Student: What is the target here, and where on it does the binder sit?

Tutor: The target is HmoA from Actinomycetes, a heme-degrading monooxygenase; the chain shown may be only one domain of it. The binder is an 81-residue minibinder.
Target sequence: MPSALFPDLAAPGTWVIGTRYADSPDRQQALVNDELALLEPQPVGLAAVSWFLSTDGETVLTLARWDDDAEVPSAGPPRYRLYRSLAEERETRVPGCLITAAFDVDGPERQRSFTDAVIAAQPREGGHPGAISAHFLHSVDGSRVLLYTEWTSAEAHQEAAEAGDHDQGHELFSGTPGVRLTHGGRFRLYRTLR
Starting binder sequence: SREELEELEREARRILRQMYDAEGDDERFDRLLDRFERVVRRMPNSDRLLRFLDRYKDDREGRAALLAFLFFYFDFFFFPA

Student: What does the site look like?

Tutor: Much of it is helical, running from the target's E155 to S174, with acidic residues (E162, D167) and histidines (H166, H170). Beside it are strands carrying the basic residues R180, R186 and R188, and a greasy area around F103, F136, L147 and W151. Loops near D56 and P123 complete the site. The binder covers it with helices 1, 3 and 4 and an aromatic-rich tail. Keep in mind that every structure and every verdict on binding below comes from computation; nobody has measured an affinity to back them up.

Student: The starting design is the first parent, then. Take L5R/Y20W/A68N, with two edits on helix 1 and one on helix 4. Is this candidate predicted to improve or spoil binding to the target?

Tutor: It is predicted to improve it, by a large margin, so all three edits carry forward into a new parent. L5 makes only slight contact with the target's Q158, while R5 hydrogen-bonds to it and lies along it. Y20 hydrogen-bonds to the target's R180; W20 instead stacks its bulk against that residue. A68 touches the target's F173, and N68 keeps that contact while its side chain also hydrogen-bonds to the backbone of V179 and L181. The new polar contacts probably help, but the edits arrive together, so none can claim the credit alone.

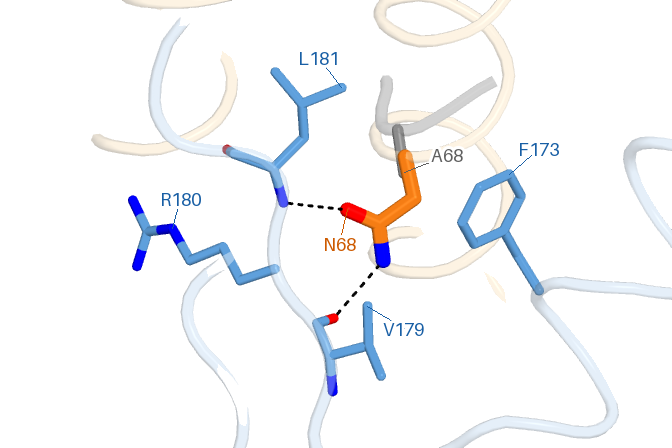
Close-up of A68N, with the old side chain in gray, the new one in orange and the target's F173, V179, R180 and L181 in blue. The close-ups each come from a single predicted structure, whose polar contacts are dashed; only those that persist from model to model count as bonds in the text.

Student: Now E9L/Y73F/A81G, on helix 1, helix 4 and the last residue of the tail. Does it leave the predicted affinity intact?

Tutor: No, predicted affinity drops, and steeply, so the parent stands. In the parent, E9 forms a salt bridge with the target's R186, Y73 lies against A161, E162 and H166, and A81 has only a faint contact with P123. The model finds no placement of this candidate that it trusts, so the new contacts can't be read. A likely contributor is the loss of E9's negative charge opposite a basic residue, but the three edits can't be separated.

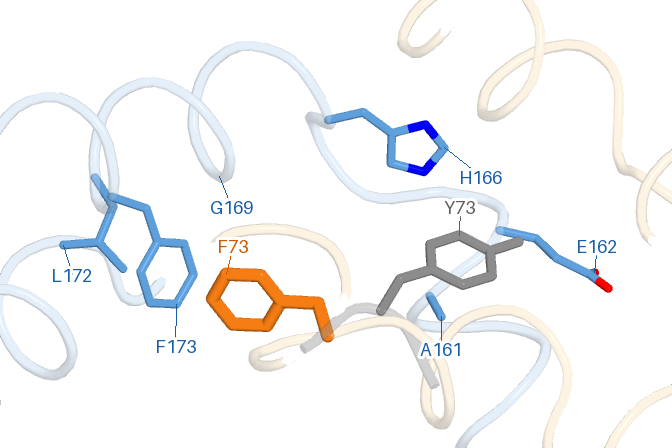
Close-up of Y73F, with the variant laid onto the earlier design's pose, near the target's A161, E162, H166, G169, L172 and F173.

Student: Next is F52Y, on helix 3. Does it make the binder stickier to the target, as modelled?

Tutor: Yes, stickier by prediction, a plain gain, and Y52 joins the parent. F52 rests against the target's H166 and H170. Y52 keeps both contacts and adds a hydrogen bond to H170. The ring is retained and a polar group is gained, which suits a histidine-lined surface; that is probably why the edit helps, even though F78 and F79 in the tail each lose a contact.

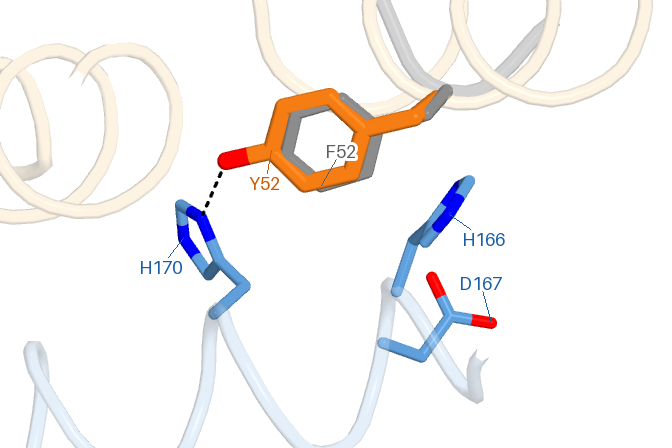
Close-up of F52Y beside the target's H166, D167 and H170.

Student: What about R55M, also on helix 3? Is it expected to improve or spoil binding?

Tutor: It is expected to spoil it badly, so R55 stays. R55 forms a salt bridge with the target's D167. M55 has no charge to offer and makes only a glancing contact with H170. The whole modelled pose shifts too, and other contacts go with it, including the salt bridge between the binder's E6 and the target's R186. The likeliest root is the lost charge pairing with D167.

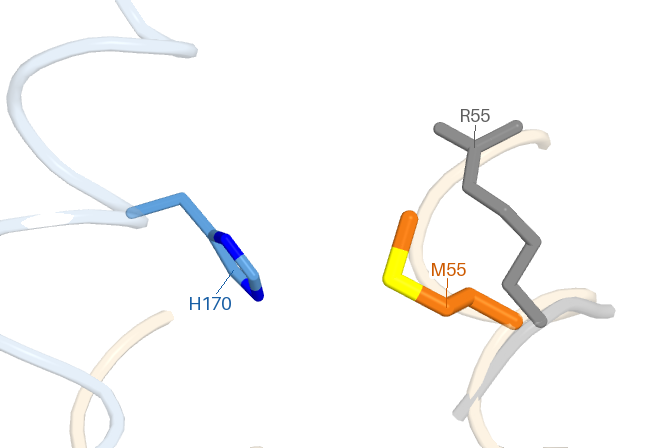
Close-up of R55M, with the old binder laid onto the new pose, near the target's H170.

Student: Consider E9R/P44V/Y56H, which touches helix 1, the loop before helix 3, and helix 3. Does predicted affinity survive intact?

Tutor: No, it is predicted to fall a long way, and the parent is unchanged. E9 pairs with the target's R186, whereas R9 sits against that same residue with a matching positive charge. P44 has a slight contact with the target's E162, and V44 rests on it more fully. Y56 hydrogen-bonds to D167 and lies against D167 and H170; H56 keeps only the H170 contact. Like charges meeting at position 9 are a plausible cause, as is the lost hydrogen bond at 56, but this candidate can't say which matters more.

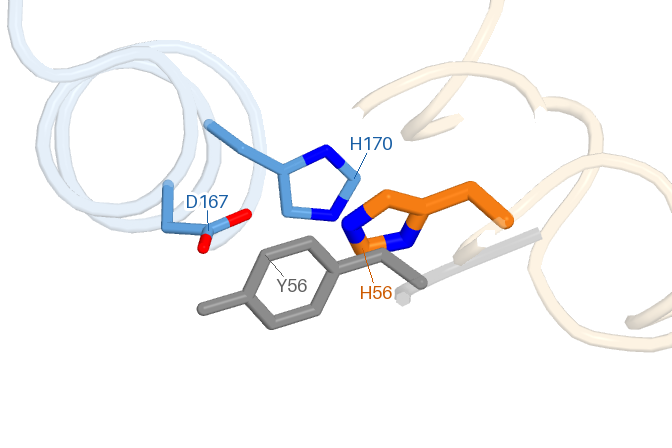
Close-up of Y56H beside the target's D167 and H170.

Student: Then R55N/Y73F/F78V, on helix 3, helix 4 and the tail. Is this candidate stickier in the predictions?

Tutor: No, it is predicted to be far less sticky, and none of the edits is kept. In the parent, R55 holds its salt bridge with the target's D167, Y73 covers A161, E162 and H166, and F78 rests on Q122. Again the model offers no trustworthy placement, so what replaces those contacts is unknown. N55 has no charge to pair with D167, which probably hurts, though the other two edits may contribute.

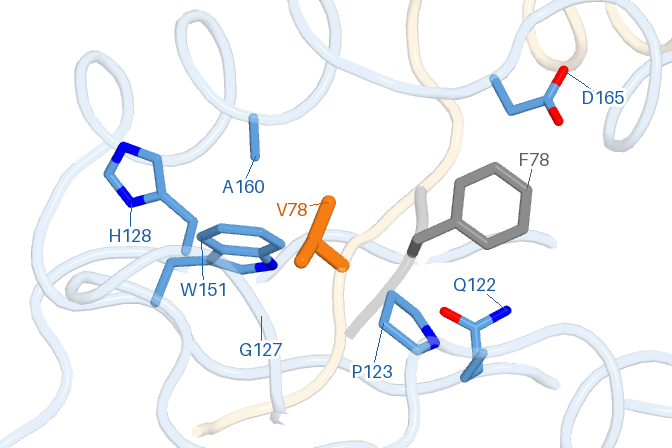
Close-up of F78V near the target's Q122, P123, G127, H128, W151, A160 and D165.

Student: How about F76G, where the tail begins? Is it predicted to improve or spoil binding?

Tutor: It is predicted to improve it, a plain gain, and G76 enters the parent. F76 rests in a greasy patch formed by the target's A134, F136, L147 and T149. G76 has no side chain to put there and keeps only a backbone hydrogen bond to H157. Elsewhere, W20's side chain gains a hydrogen bond to the backbone of L181, and D47 and R48 gain backbone hydrogen bonds to E162, while R5 loses a salt bridge with E162. The local contacts alone don't explain why losing so much greasy surface helps.

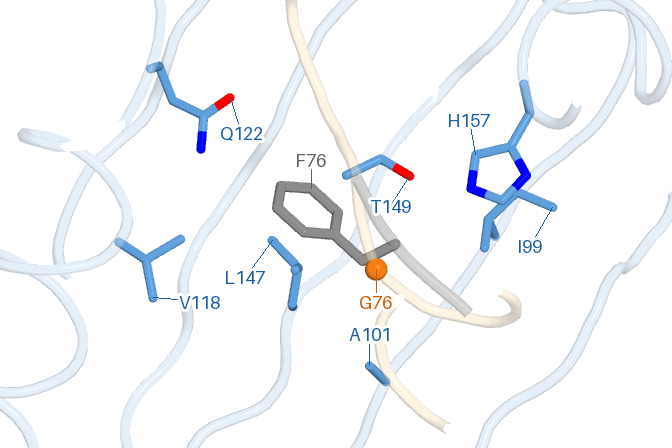
Close-up of F76G near the target's I99, A101, V118, Q122, L147, T149 and H157.

Student: So the parent now has R5, W20, Y52, N68 and G76. Does P80G, near the end of the tail, leave its predicted affinity intact?

Tutor: Yes, predicted affinity is about the same, so P80 stays. P80 lies against the target's H128, A160 and A163, whereas G80 has just a slight contact with P123. Since that packing can go without a visible cost, it probably contributes little.

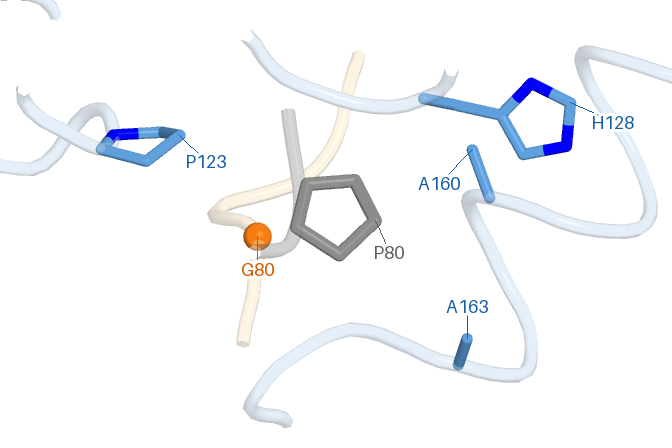
Close-up of P80G beside the target's P123, H128, A160 and A163.

Student: And G62K, in the loop before helix 4? Does the model expect a stickier binder?

Tutor: No, about equally sticky by prediction, and the parent keeps G62. G62 has only a faint contact with the target's H170. K62 reaches S174 and rests against it, but its charge finds no partner among the contacts, which may be why nothing is gained. The tail's F79 also loses a backbone hydrogen bond to Q122.

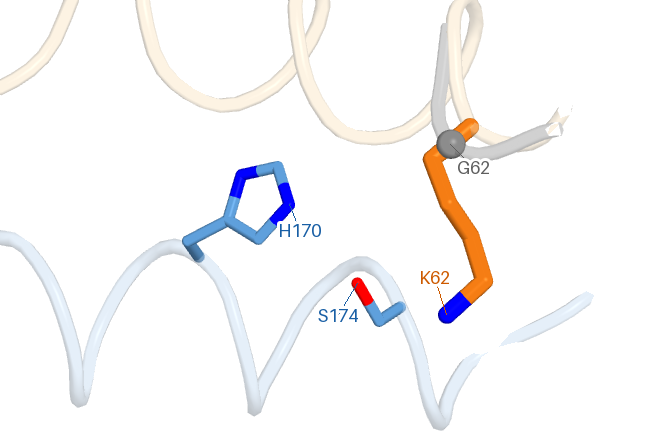
Close-up of G62K beside the target's H170 and S174.

Student: Try R48K, near the start of helix 3. Is it predicted to improve or spoil binding?

Tutor: It seems to do neither, by prediction, so R48 remains. R48 makes a backbone hydrogen bond to the target's E162 and lies against E162 and A163. K48 keeps the backbone bond and the E162 contact, and its side chain hydrogen-bonds to the backbone of A163 and G164. Both side chains are long and positive, so a similar result is unsurprising.

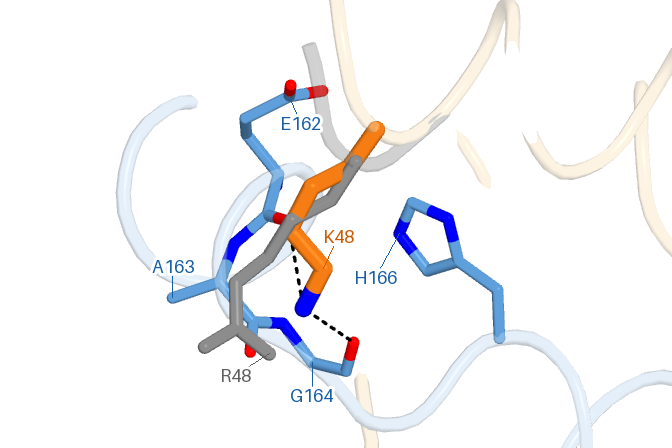
Close-up of R48K near the target's E162, A163, G164 and H166.

Student: Does E6S, on helix 1, leave the modelled affinity intact?

Tutor: Yes, it is predicted to hold at about the same level, and the parent keeps E6. E6 hydrogen-bonds to the target's T55, rests on it, and forms a salt bridge with R186. S6 is left with slight contacts to T55 and D56. That looks like a real loss, but E9 still pairs with R186, which may cushion it.

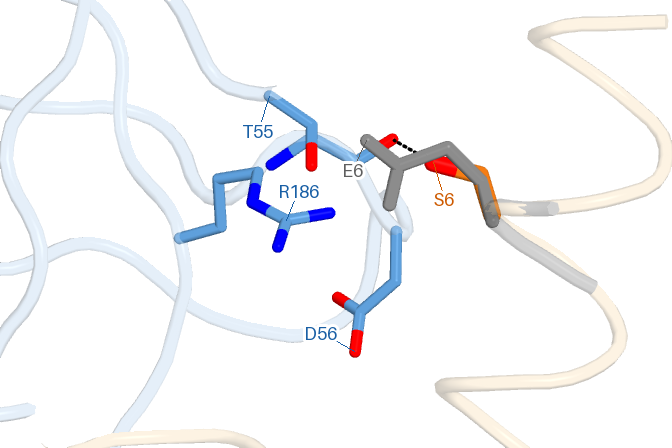
Close-up of E6S near the target's T55, D56 and R186.

Student: D75S sits at the end of helix 4. Is it any stickier, by prediction?

Tutor: No, it is predicted to be about equally sticky, so D75 stays. D75 touches the target's A101 and G184, and S75 keeps only G184. In the parent, D75's negative charge has no salt bridge with the target, so removing it probably costs little. Elsewhere, the binder's R13 picks up a salt bridge with the target's D56.

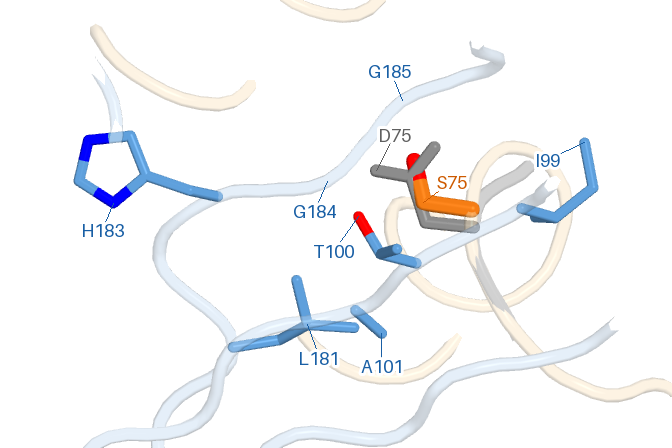
Close-up of D75S near the target's I99, T100, A101, L181, H183, G184 and G185.

Student: Now R55Y, on helix 3. Is it predicted to improve or spoil binding?

Tutor: It is predicted to spoil it severely, and R55 is retained. R55's salt bridge with the target's D167 is again what is at stake, and tyrosine is neutral. The model has no placement it trusts, so Y55's own contacts are unknown. Here the edit stands alone, so the predicted fall belongs to position 55, most likely through the missing positive charge.

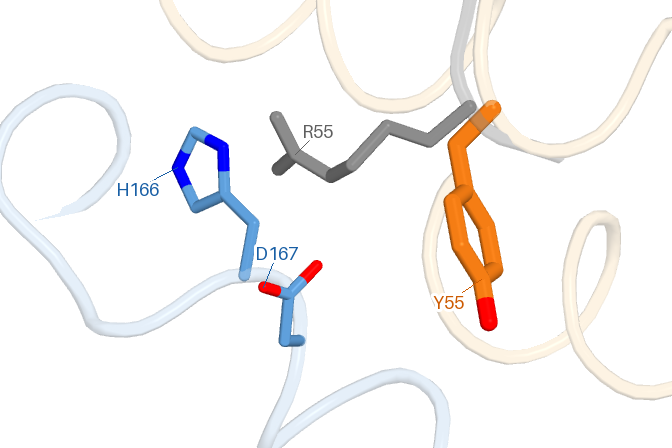
Close-up of R55Y, with the variant laid onto the earlier design's pose, near the target's H166 and D167.

Student: What of N68F, on helix 4? Does predicted affinity stay intact?

Tutor: No, it is predicted to drop sharply, and N68 stays. N68 rests on the target's F173 while its side chain hydrogen-bonds to the backbone of V179 and L181. F68 touches more greasy surface, lying against F103, F173, R180 and L181, but it can't make those hydrogen bonds. Their loss probably outweighs the extra packing.

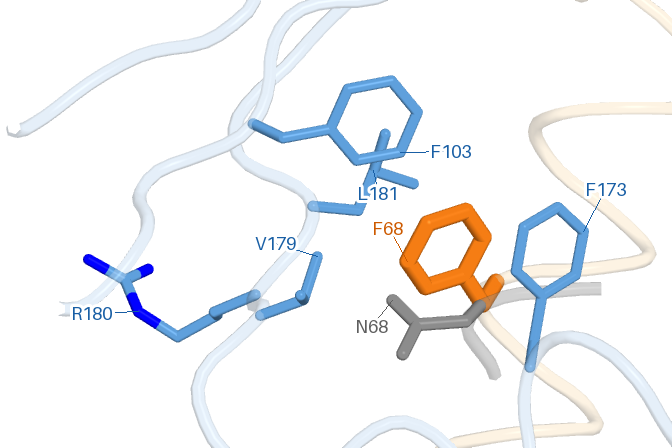
Close-up of N68F near the target's F103, F173, V179, R180 and L181.

Student: And N68M at the same position? Is that one stickier in the model?

Tutor: No, it is predicted to be less sticky, a plain loss rather than a collapse, so the parent holds. M68 rests on the target's F103, F173 and L181, and like F68 it gives up the side-chain hydrogen bonds to the backbone of V179 and L181. W20 loses its bond to the L181 backbone as well. The shared loss of polar contacts is the likely reason.

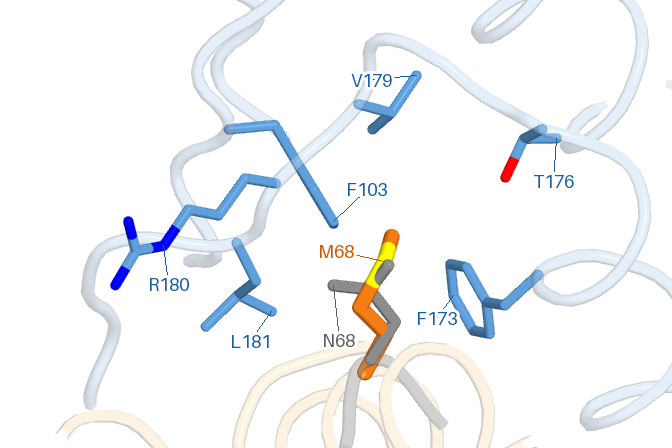
Close-up of N68M near the target's F103, F173, T176, V179, R180 and L181.

Student: Take R48N, on helix 3. Would it improve or spoil binding, according to the predictions?

Tutor: Neither, as far as the predictions show, and R48 is kept. N48 retains the backbone hydrogen bond to the target's E162 and the contact with that residue, and its side chain hydrogen-bonds to E162's backbone. The contact with A163 goes. Asparagine is shorter and neutral, so a long positive side chain is probably not essential here.

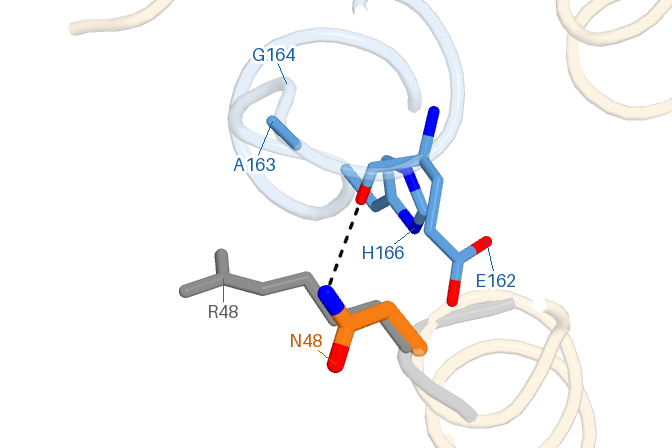
Close-up of R48N near the target's E162, A163, G164 and H166.

Student: Does F78Y, in the tail, leave the predicted affinity intact?

Tutor: Yes, it is predicted to be about the same, so F78 stays. F78 rests on the target's G164. Y78 keeps that contact, adds P123 and A160, and its side chain hydrogen-bonds to the backbone of D165. Meanwhile F77 lets go of Q122, and F79 lets go of G127 and A131. The gains and losses may simply cancel.

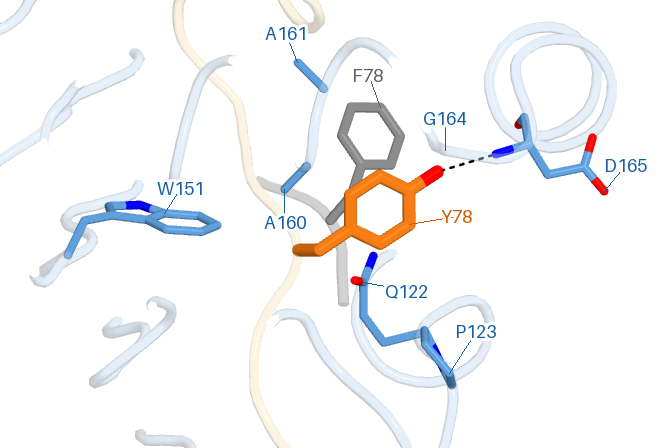
Close-up of F78Y near the target's Q122, P123, W151, A160, A161, G164 and D165.

Student: And R55K, on helix 3? Is this candidate predicted to be stickier?

Tutor: No, about equally sticky by prediction, and the parent keeps R55. K55 forms the same salt bridge with the target's D167. Lysine keeps the positive charge that methionine and tyrosine lack, which probably explains why it holds up where they do not.

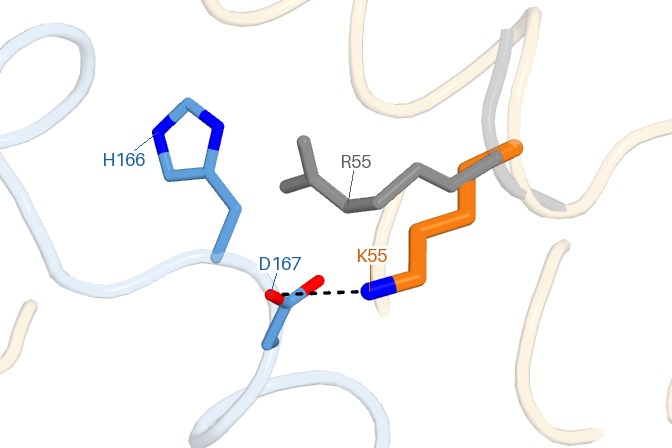
Close-up of R55K beside the target's H166 and D167.

Student: Which design comes out on top overall?

Tutor: The parent that gained G76 does. It is the starting design with L5R/Y20W/F52Y/A68N/F76G, and it is predicted to bind far better than the start.
Final binder sequence: SREEREELEREARRILRQMWDAEGDDERFDRLLDRFERVVRRMPNSDRLLRYLDRYKDDREGRAALLNFLFFYFDGFFFPA

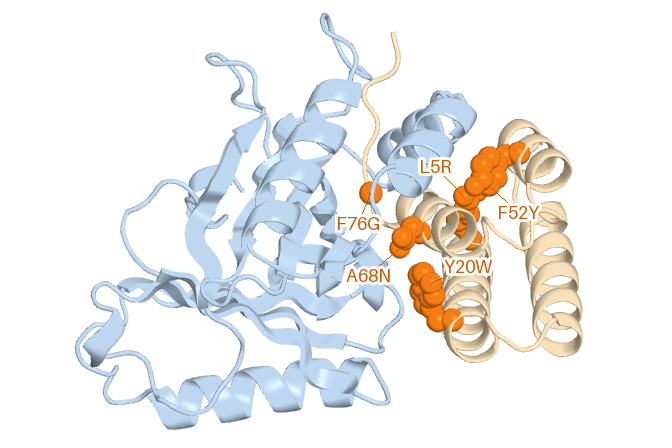
The whole final complex, with the target in pale blue, the binder in pale orange, and the side chains that differ from the start as orange spheres.

Student: What, then, does this target want from a binder?

Tutor: The predictions favor a positive side chain at position 55, facing the target's D167. Arginine and lysine do equally well, methionine and tyrosine fail badly on their own, and asparagine appears only in a failed combination. At 68 they favor asparagine, which bonds to the backbone of V179 and L181, over the greasier phenylalanine or methionine. At 52 they favor tyrosine, an aromatic ring that can also bond to H170.

Student: And the positions that are less settled?

Tutor: R5 and W20 come in with N68, so their separate worth is unknown. Glycine at 76 beats phenylalanine for reasons the contacts don't settle, though in the final model F77 covers much of the greasy patch that F76 once touched. E9 opposite R186, Y56 beside D167 and Y73 beside E162 look worth keeping, but their replacements were tried only in combinations.

Student: Where is there freedom, and what should be avoided?

Tutor: The single edits at 6, 48, 62, 75, 78 and 80 change little, so those positions have some room for other needs. The predictions favor avoiding a neutral side chain opposite D167 and a greasy one in place of N68. Placing a positive charge against R186 also looks unwise, though that rests on one combined candidate. More contact surface alone is a poor guide: at this site, matching charge and satisfying polar groups often seem to count for more.